Mutating a minibinder against zinc finger CCHC domain-containing protein 17

The starting design is a helical minibinder of 93 residues. Its second, third and fourth helices rest against a surface made mostly of strands and loops on the target, zinc finger CCHC domain-containing protein 17.

Target sequence: MTQPKEDREPLGGFVASVTEYGAFIKIPGCRKQGLVHKTHMSSCRVDKPSEMVDVGDKVWVKVIGKEMKDDKLKLSLSMKVVNQGTGKDLDPNNVVRGEEEKTHV

Starting binder sequence: PSKKARVWAILLRLKERILRIRRSGRKLSQKEIARMIEEVLDEIERRGLILYIEEAGSDFFNELEDDEELEQIFMIIWYVGKQRAEAARRAAQ

Structure prediction before any mutation:
Amino acid sequence: MTQPKEDREPLGGFVASVTEYGAFIKIPGCRKQGLVHKTHMSSCRVDKPSEMVDVGDKVWVKVIGKEMKDDKLKLSLSMKVVNQGTGKDLDPNNVVRGEEEKTHV
Amino acid sequence: PSKKARVWAILLRLKERILRIRRSGRKLSQKEIARMIEEVLDEIERRGLILYIEEAGSDFFNELEDDEELEQIFMIIWYVGKQRAEAARRAAQ
């Protein structure tokens, strides 16, 4: 279950595609791309991911969710927990997790 | 069929539709993909199957054979489907 500690540190990556739901990020050294959902692109509301990033942009991300089944890795990433100008970790205690912990109230 | 198997069938139908479009030489735009994703999620929810999407969607990745476009589409369905399932569970409480 627990993954290597490097998954809890900011990583640099490049925007590979932009969708209506967010962006897929290519992380050097990682075979699979991860999803930054638009709610994780900024601490501010993001309605149009294409207004926040373009294909080829360098971004900082942290892994906030990881699921491996067979050799199929699903990576969930967050931009909003990393300062995009400096790469500084804004959530060093990893309080922000994937959507399974979000509450309506 | 089980509710998980019914979700699987819906996901498989989408996969086959995407492959048919690809074989025709036409590229799907991101807006077209979003419409297809919303239609699938709406169908799953309308049929009362949304609570089964996390497991079925996760197992469905075995069908994607390292196809990057399919993996991205079904990653979104799985991720957004989990959000809808969570909302449905909380609404029932």

Binder helix 2 gathers around target Tyr21, while helix 3 meets target Lys72 and Lys74. Helix 4 lies across target Phe24, Leu35 and His37, with acidic residues near its start reaching target Lys32. All structures and effects are computed, not measured, each effect coming from a comparison of scores for predicted interfaces. Every candidate is a mutated copy of the best binder so far, called the current lead, and is judged against it.

What happens on changing phenylalanine 61 to lysine? In helix 3, its ring rests against target Lys72 and Lys74.

Result: Predicted binding is greatly reduced, and the binder cannot be placed reliably. The mutation probably removes useful packing against the lysines' hydrocarbon stems while bringing a positive charge near their tips. The starting design remains the current lead.

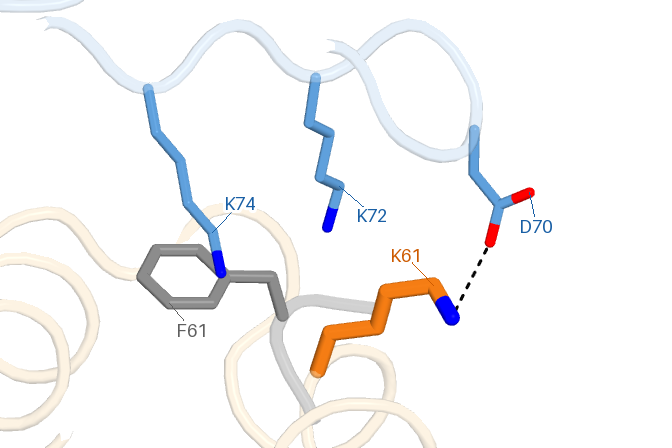
Phenylalanine 61 to lysine near target Asp70, Lys72 and Lys74, with the old side chain gray, the new one orange and target residues blue. These views use one predicted model apiece and draw its polar contacts as dashes; the discussion ignores those that don't recur across predictions.

How does the binder respond to glutamate 68 to aspartate plus glutamine 72 to arginine? Both original residues sit in helix 4 and hydrogen-bond to target Gln33, and Gln72 also bonds to target Ser17 and lies against Phe24.

Result: Predicted binding is essentially unchanged, and the pair is not kept. Asp68 only grazes target Gln33, while Arg72 still bonds to it and contacts Ser17 and Phe24, suggesting some tolerance at this polar patch.

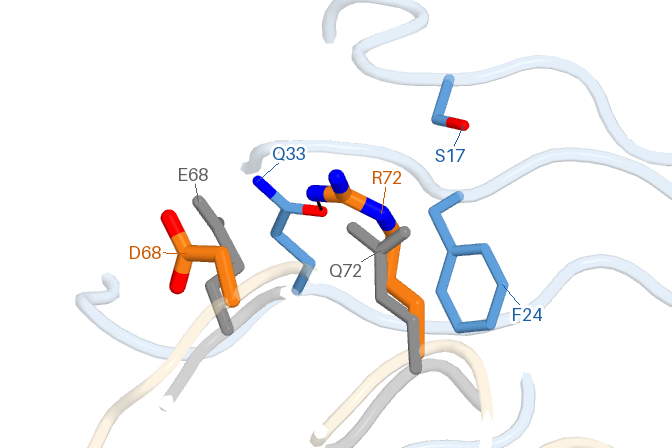
Glutamine 72 to arginine and glutamate 68 to aspartate, with target Ser17, Phe24 and Gln33.

What comes of isoleucine 44 to valine, at a helix 2 position with no lasting target contact?

Result: The candidate is superior by the score and becomes the current lead. Val44 makes no steady contact either, so the contacts do not explain the gain.

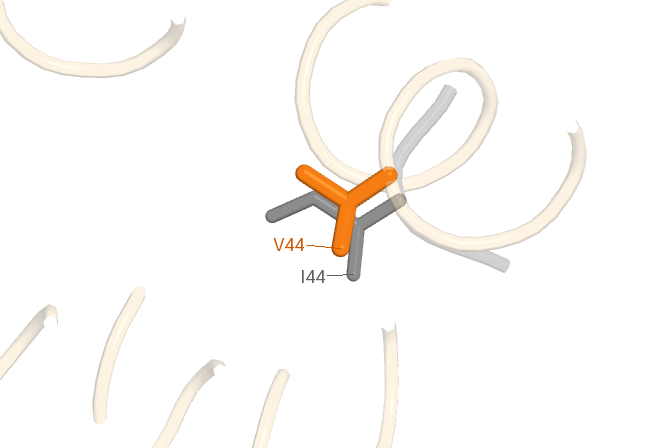
Isoleucine 44 to valine, with no target residue near enough to draw.

What is the effect of glutamine 83 to leucine, where helix 4 just brushes target His37?

Result: Predicted binding stays about the same, and the current lead stands. Leu83 makes similarly faint contact with that histidine.

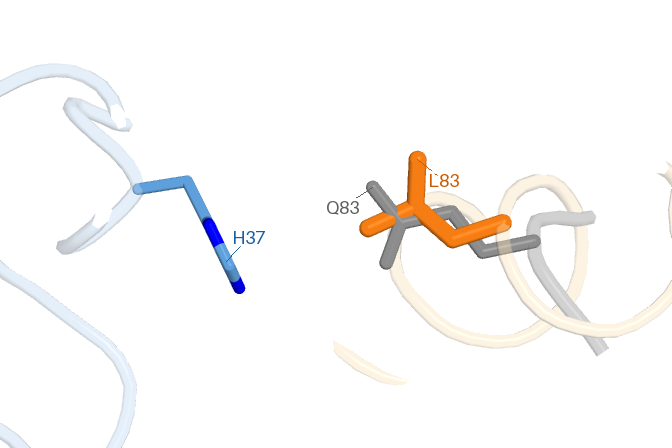
Glutamine 83 to leucine beside target His37.

How does glutamate 71 to aspartate fare? This helix 4 residue forms a salt bridge with target Lys32.

Result: The mutation is expected to reduce affinity and is dropped. Asp71 keeps the bridge, but binder Asp66 loses its own to target Lys72. The shorter side chain may shift the surrounding network of charges.

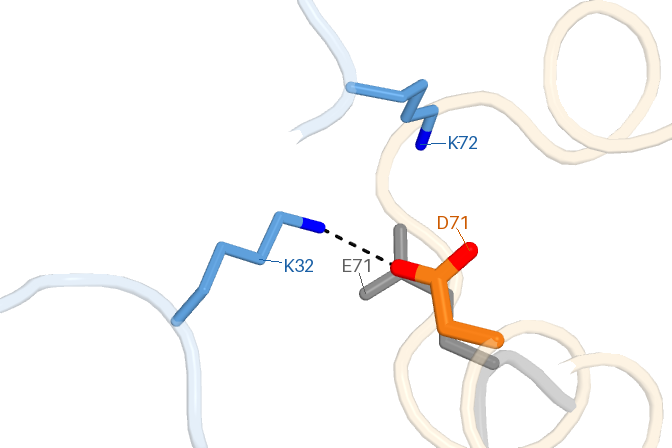
Glutamate 71 to aspartate, with target Lys32 and Lys72.

What follows from alanine 34 to phenylalanine with serine 58 to glutamate? Ala34 in helix 2 nestles against target Glu20 and Tyr21, with a backbone hydrogen bond to the latter. Ser58 in helix 3 hydrogen-bonds to target Glu67 and Lys74.

Result: The candidate is far inferior by the score, lacks a dependable modelled position and is set aside. A bulky ring could crowd the target loop, and the added acid could repel target Glu67, but their effects cannot be separated.

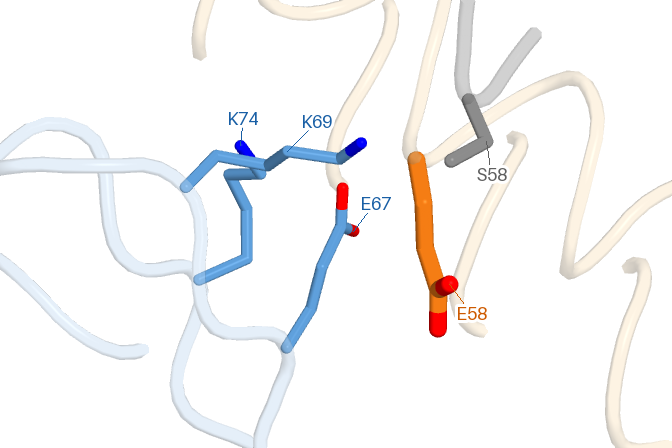
Serine 58 to glutamate, with target Glu67, Lys69 and Lys74.

What about lysine 31 to asparagine with alanine 34 to lysine? In helix 2, Lys31 skims target Glu20, while Ala34 sits against Glu20 and Tyr21.

Result: Predicted binding is sharply reduced, and neither mutation is kept. Asn31 has no steady contact, and Lys34 touches target Tyr21 without the backbone bond or the Glu20 contact. Binder Glu38 also loses its bond to Tyr21, and binder Gln30 and Ile76 leave target Thr19. A long side chain at 34 may push this region away, though the other mutation could contribute.

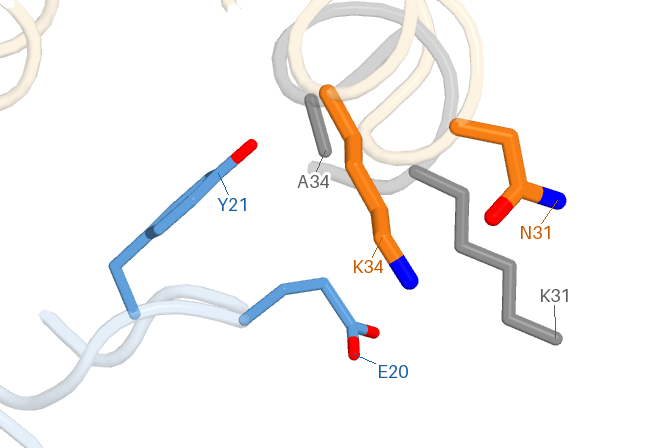
Alanine 34 to lysine and lysine 31 to asparagine, with target Glu20 and Tyr21.

What does methionine 75 to tyrosine do? From helix 4, Met75 fits among target Phe24, Leu35, Lys74 and Leu75.

Result: It is inferior by the score, so methionine stays. Tyr75 retains those neighbors and adds hydrogen bonds to the backbone of target Leu75 and Ser76 and to the Ser76 side chain. The rigid ring may fit less comfortably than flexible methionine, or the new bonds may not repay the cost of taking a hydroxyl out of water.

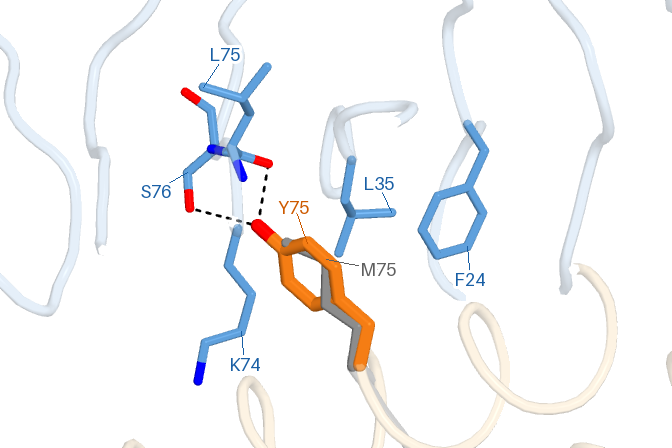
Methionine 75 to tyrosine among target Phe24, Leu35, Lys74, Leu75 and Ser76.

How does aspartate 42 to asparagine compare, at a helix 2 site without a regular target partner?

Result: Predicted binding is effectively unchanged, and the mutation is left behind. Asn42 finds no partner either. Binder Ser58 loses its hydrogen bond to target Lys74, apparently at little cost.

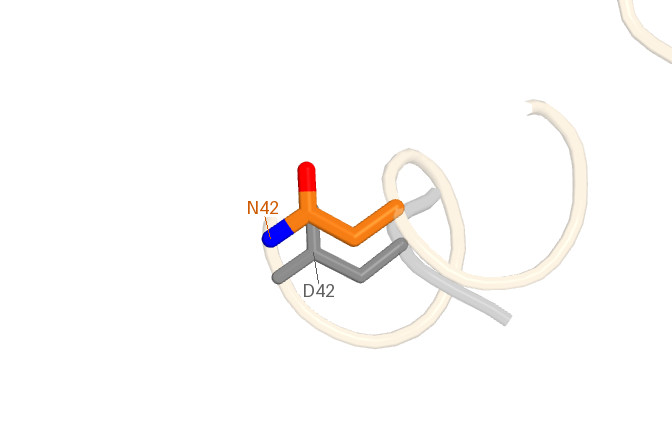
Aspartate 42 to asparagine, with no target residue within drawing range.

What happens with isoleucine 76 to methionine and tyrosine 79 to leucine, both in helix 4? Ile76 contacts target Thr19, Tyr21 and Phe24, and Tyr79 leans on target Leu35 and His37.

Result: The pair is expected to reduce affinity greatly and is discarded. No trustworthy bound arrangement emerges. Leucine may fail to cover the surface that the aromatic ring occupies, although neither mutation is tested alone.

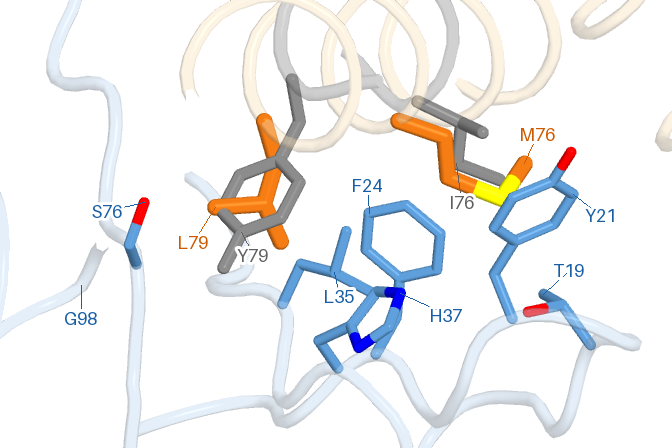
Isoleucine 76 to methionine and tyrosine 79 to leucine, with target residues including Thr19, Tyr21, Phe24, Leu35 and His37.

And alanine 34 to glycine with tyrosine 79 to arginine? The alanine adjoins target Glu20 and Tyr21, and the tyrosine covers target Leu35 and His37.

Result: This candidate is much inferior by the score, its placement is uncertain, and the current lead holds. Glycine could loosen helix 2, while arginine would bring charge to a partly nonpolar patch. Either might be responsible.

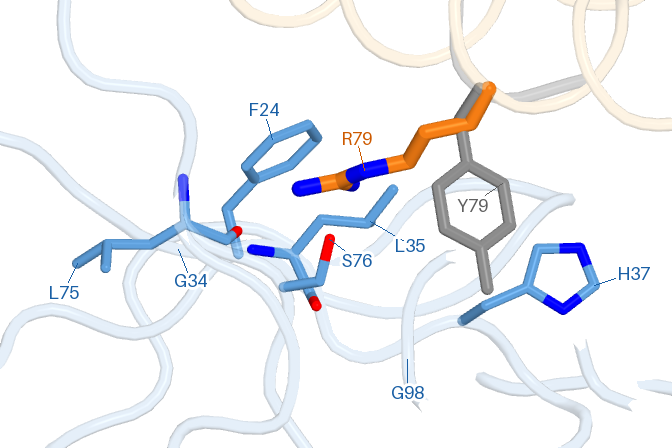
Tyrosine 79 to arginine, laid onto the earlier design's pose, with target residues including Phe24, Leu35 and His37.

What is the outcome of glutamine 30 to lysine with tyrosine 79 to aspartate? Gln30 in helix 2 touches target Thr19, while Tyr79 meets target Leu35 and His37.

Result: Predicted binding is heavily reduced, with no convincing docking, and the pair is rejected. A small, charged aspartate seems a poor substitute for the ring. Every candidate lacking Tyr79 loses its clear placement, which implicates that residue, although each carries a second mutation.

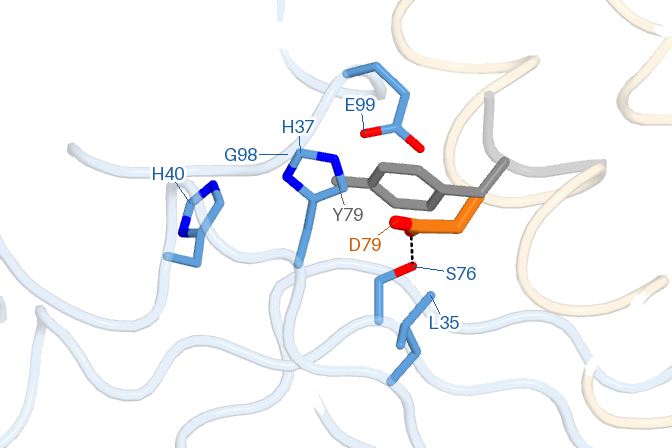
Tyrosine 79 to aspartate, with target residues including Leu35, His37, His40 and Glu99.

How do glutamate 38 to aspartate and glutamate 71 to proline act together? Glu38 in helix 2 hydrogen-bonds to target Tyr21, and Glu71 pairs with target Lys32.

Result: They are expected to reduce affinity substantially and are not retained. Asp38 keeps its bond, but Pro71 has no steady target contact. In helix 3, Ser58, Phe61 and Asn62 lose contacts with target Glu67, Lys72 and Asp70, respectively. Proline is a plausible but unproven cause, since it removes a charge and can distort a helix.

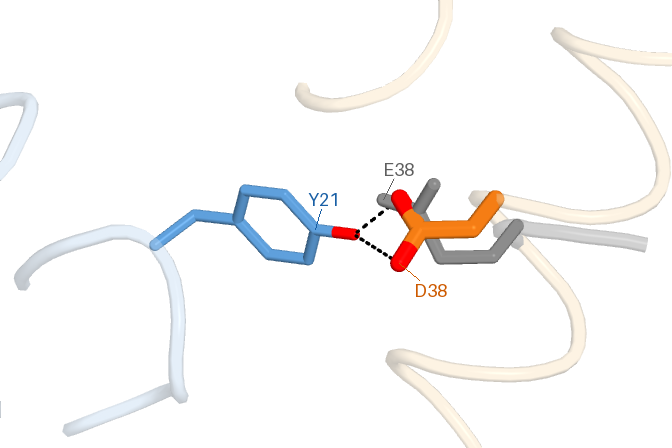
Glutamate 38 to aspartate beside target Tyr21.

What results from phenylalanine 61 to methionine plus isoleucine 76 to methionine? Phe61 lies along target Lys72 and Lys74, and Ile76 against target Thr19, Tyr21 and Phe24.

Result: Predicted binding is reduced, so both original residues stay. Met76 keeps the same partners, whereas Met61 retains only target Lys74. Binder Lys31, Leu64 and Gln83 gain contacts with target Glu20, Lys72 and His37, respectively, while hydrogen bonds to target Asp70 and Ser17 disappear. A need for the ring at 61 would fit both this result and the lysine substitution, but Met76 may share responsibility.

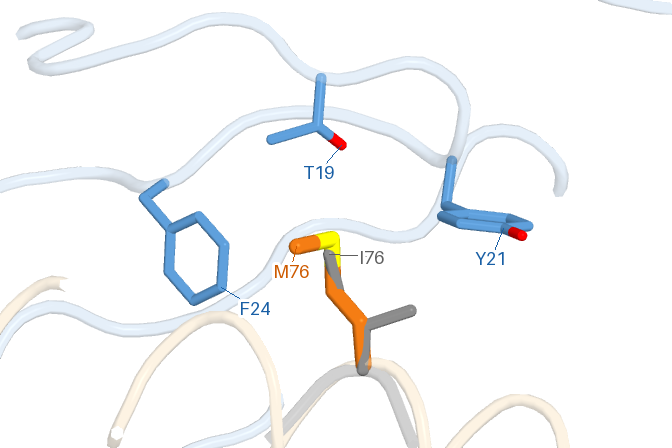
Isoleucine 76 to methionine, with target Thr19, Tyr21 and Phe24.

What does valine 7 to isoleucine bring, at a helix 1 position that does not steadily touch the target?

Result: Predicted binding is improved, and Ile7 joins Val44 in the current lead. Ile7 has no steady target contact either. Binder Leu64 gains a backbone hydrogen bond to target Lys72, and binder Asn62 switches from target Asp70 to Lys74. Binder Ser58 and Asp59 lose their links to target Glu67 and Lys69. The benefit may be indirect, through packing among the binder's helices.

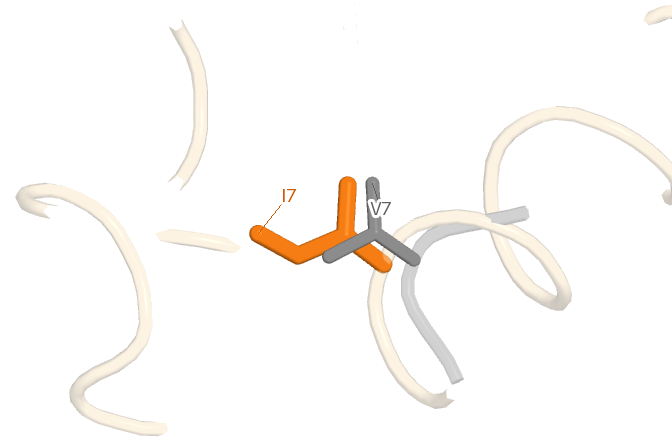
Valine 7 to isoleucine, with no target residue close enough to show.

How does glycine 57 to alanine perform alongside glutamine 83 to leucine? Gly57 in helix 3 has no stable target contact, and Gln83 only grazes target His37 and Glu99.

Result: The pair is expected to enhance affinity, and both are carried forward. Leu83 now rests against target His37, while Ala57 has no regular partner. Binder Phe61 gains packing with target Leu73, as does binder Glu71 with target Lys72, though binder Asn62 and Gln72 lose bonds to target Lys74 and Ser17. Alanine may steady helix 3. Leu83 alone is neutral in an earlier lead, but the different background leaves the credit unsettled.

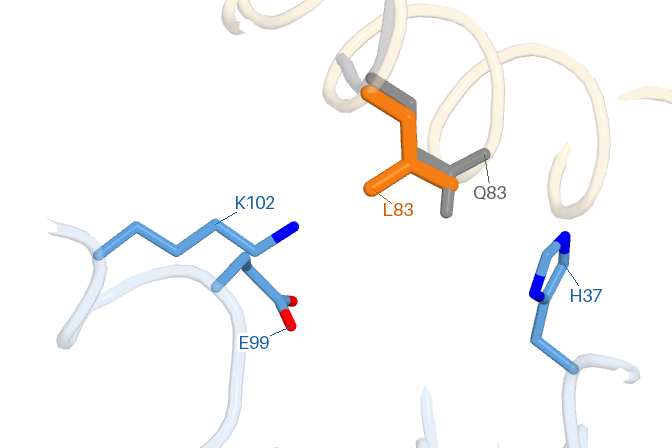
Glutamine 83 to leucine, with target His37, Glu99 and Lys102.

What about glutamate 65 to aspartate with arginine 90 to phenylalanine? Glu65, in a loop, lightly touches target Lys72, and Arg90 in helix 4 has no persistent contact.

Result: The candidate is about level by the score and is not adopted. Asp65 makes a backbone hydrogen bond to target Lys72 without evident net benefit, and Phe90 does not engage the target.

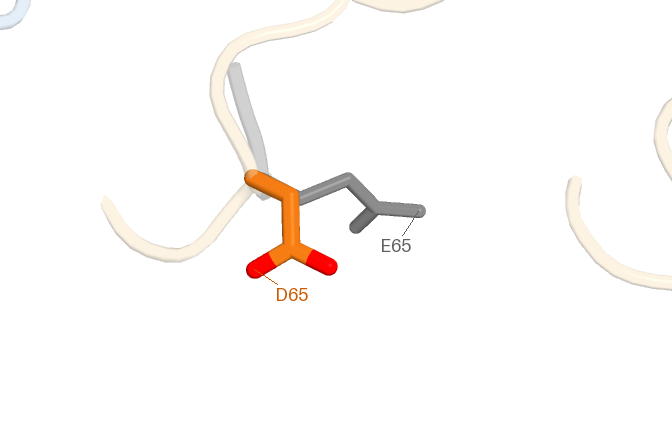
Glutamate 65 to aspartate, with no target residue near enough to draw.

What is the effect of glutamate 86 to isoleucine, where helix 4 meets target Lys102?

Result: Predicted binding is practically unchanged, so Glu86 remains. Ile86 lies against target Glu99 and Glu101 instead, perhaps an even trade at the edge of the interface.

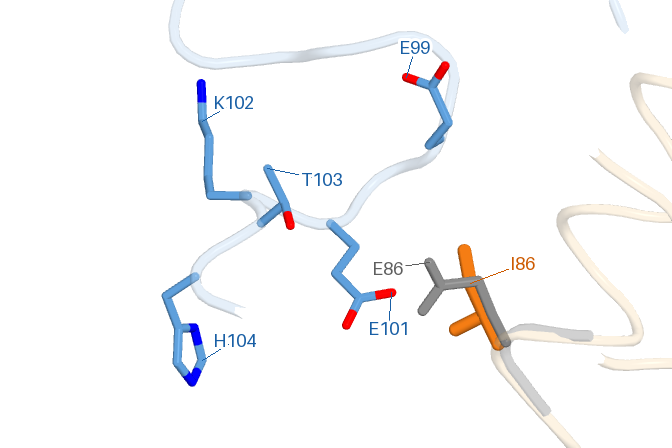
Glutamate 86 to isoleucine, with target residues including Glu99, Glu101 and Lys102.

How does glutamate 38 to leucine fare? In the current lead, Glu38 both hydrogen-bonds to target Tyr21 and presses against it.

Result: The candidate is inferior by the score and is not kept. Leu38 scarcely reaches the tyrosine, and binder Ile76 loses target Thr19, although binder Glu65 gains a backbone bond to target Lys72. The likely cost is that leucine's side chain cannot accept a hydrogen bond.

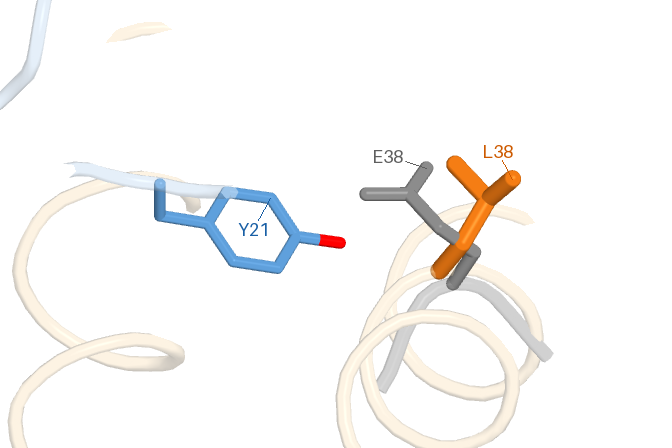
Glutamate 38 to leucine beside target Tyr21.

The best design overall combines valine 7 to isoleucine, isoleucine 44 to valine, glycine 57 to alanine and glutamine 83 to leucine. It is far superior to the start by the score, and its interface is predicted with confidence.

Final binder sequence: PSKKARIWAILLRLKERILRIRRSGRKLSQKEIARMIEEVLDEVERRGLILYIEEAASDFFNELEDDEELEQIFMIIWYVGKLRAEAARRAAQ

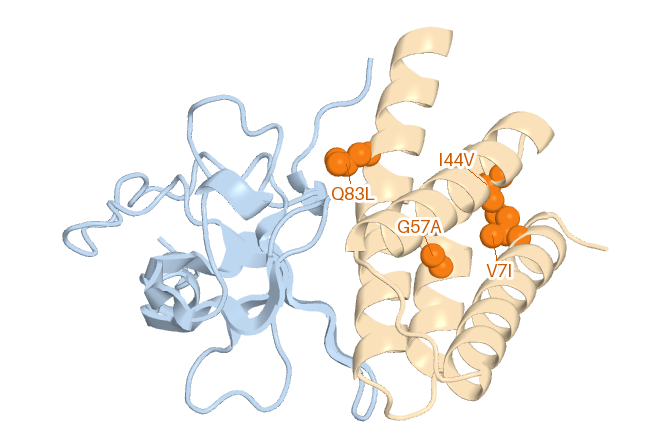
The whole final complex, with the target pale blue, the binder pale orange and side chains that differ from the start as orange spheres.

The predictions favor a binder with a nonpolar center and well-placed polar partners around it. Single mutations support an aromatic ring at binder position 61 against target Lys72 and Lys74, flexible methionine at 75 beside target Leu35, a hydrogen-bond acceptor at 38 for target Tyr21, and the full reach of glutamate at 71 near target Lys32. Paired mutations suggest, less firmly, keeping the binder's small Ala34 by target Tyr21, its branched Ile76 by target Phe24, and its aromatic Tyr79 over target Leu35 and His37.

The predictions disfavor lysine at binder position 61, tyrosine at 75, leucine at 38 and aspartate at 71, along with combinations that replace Ala34 or Tyr79 or put proline at 71. Binder positions 65, 68, 72 and 86 appear more forgiving, and extra hydrogen bonds alone promise nothing. The favored designs preserve the central contacts while making modest nonpolar changes away from the target, at 7, 44 and 57, with leucine accommodated at 83 beside target His37.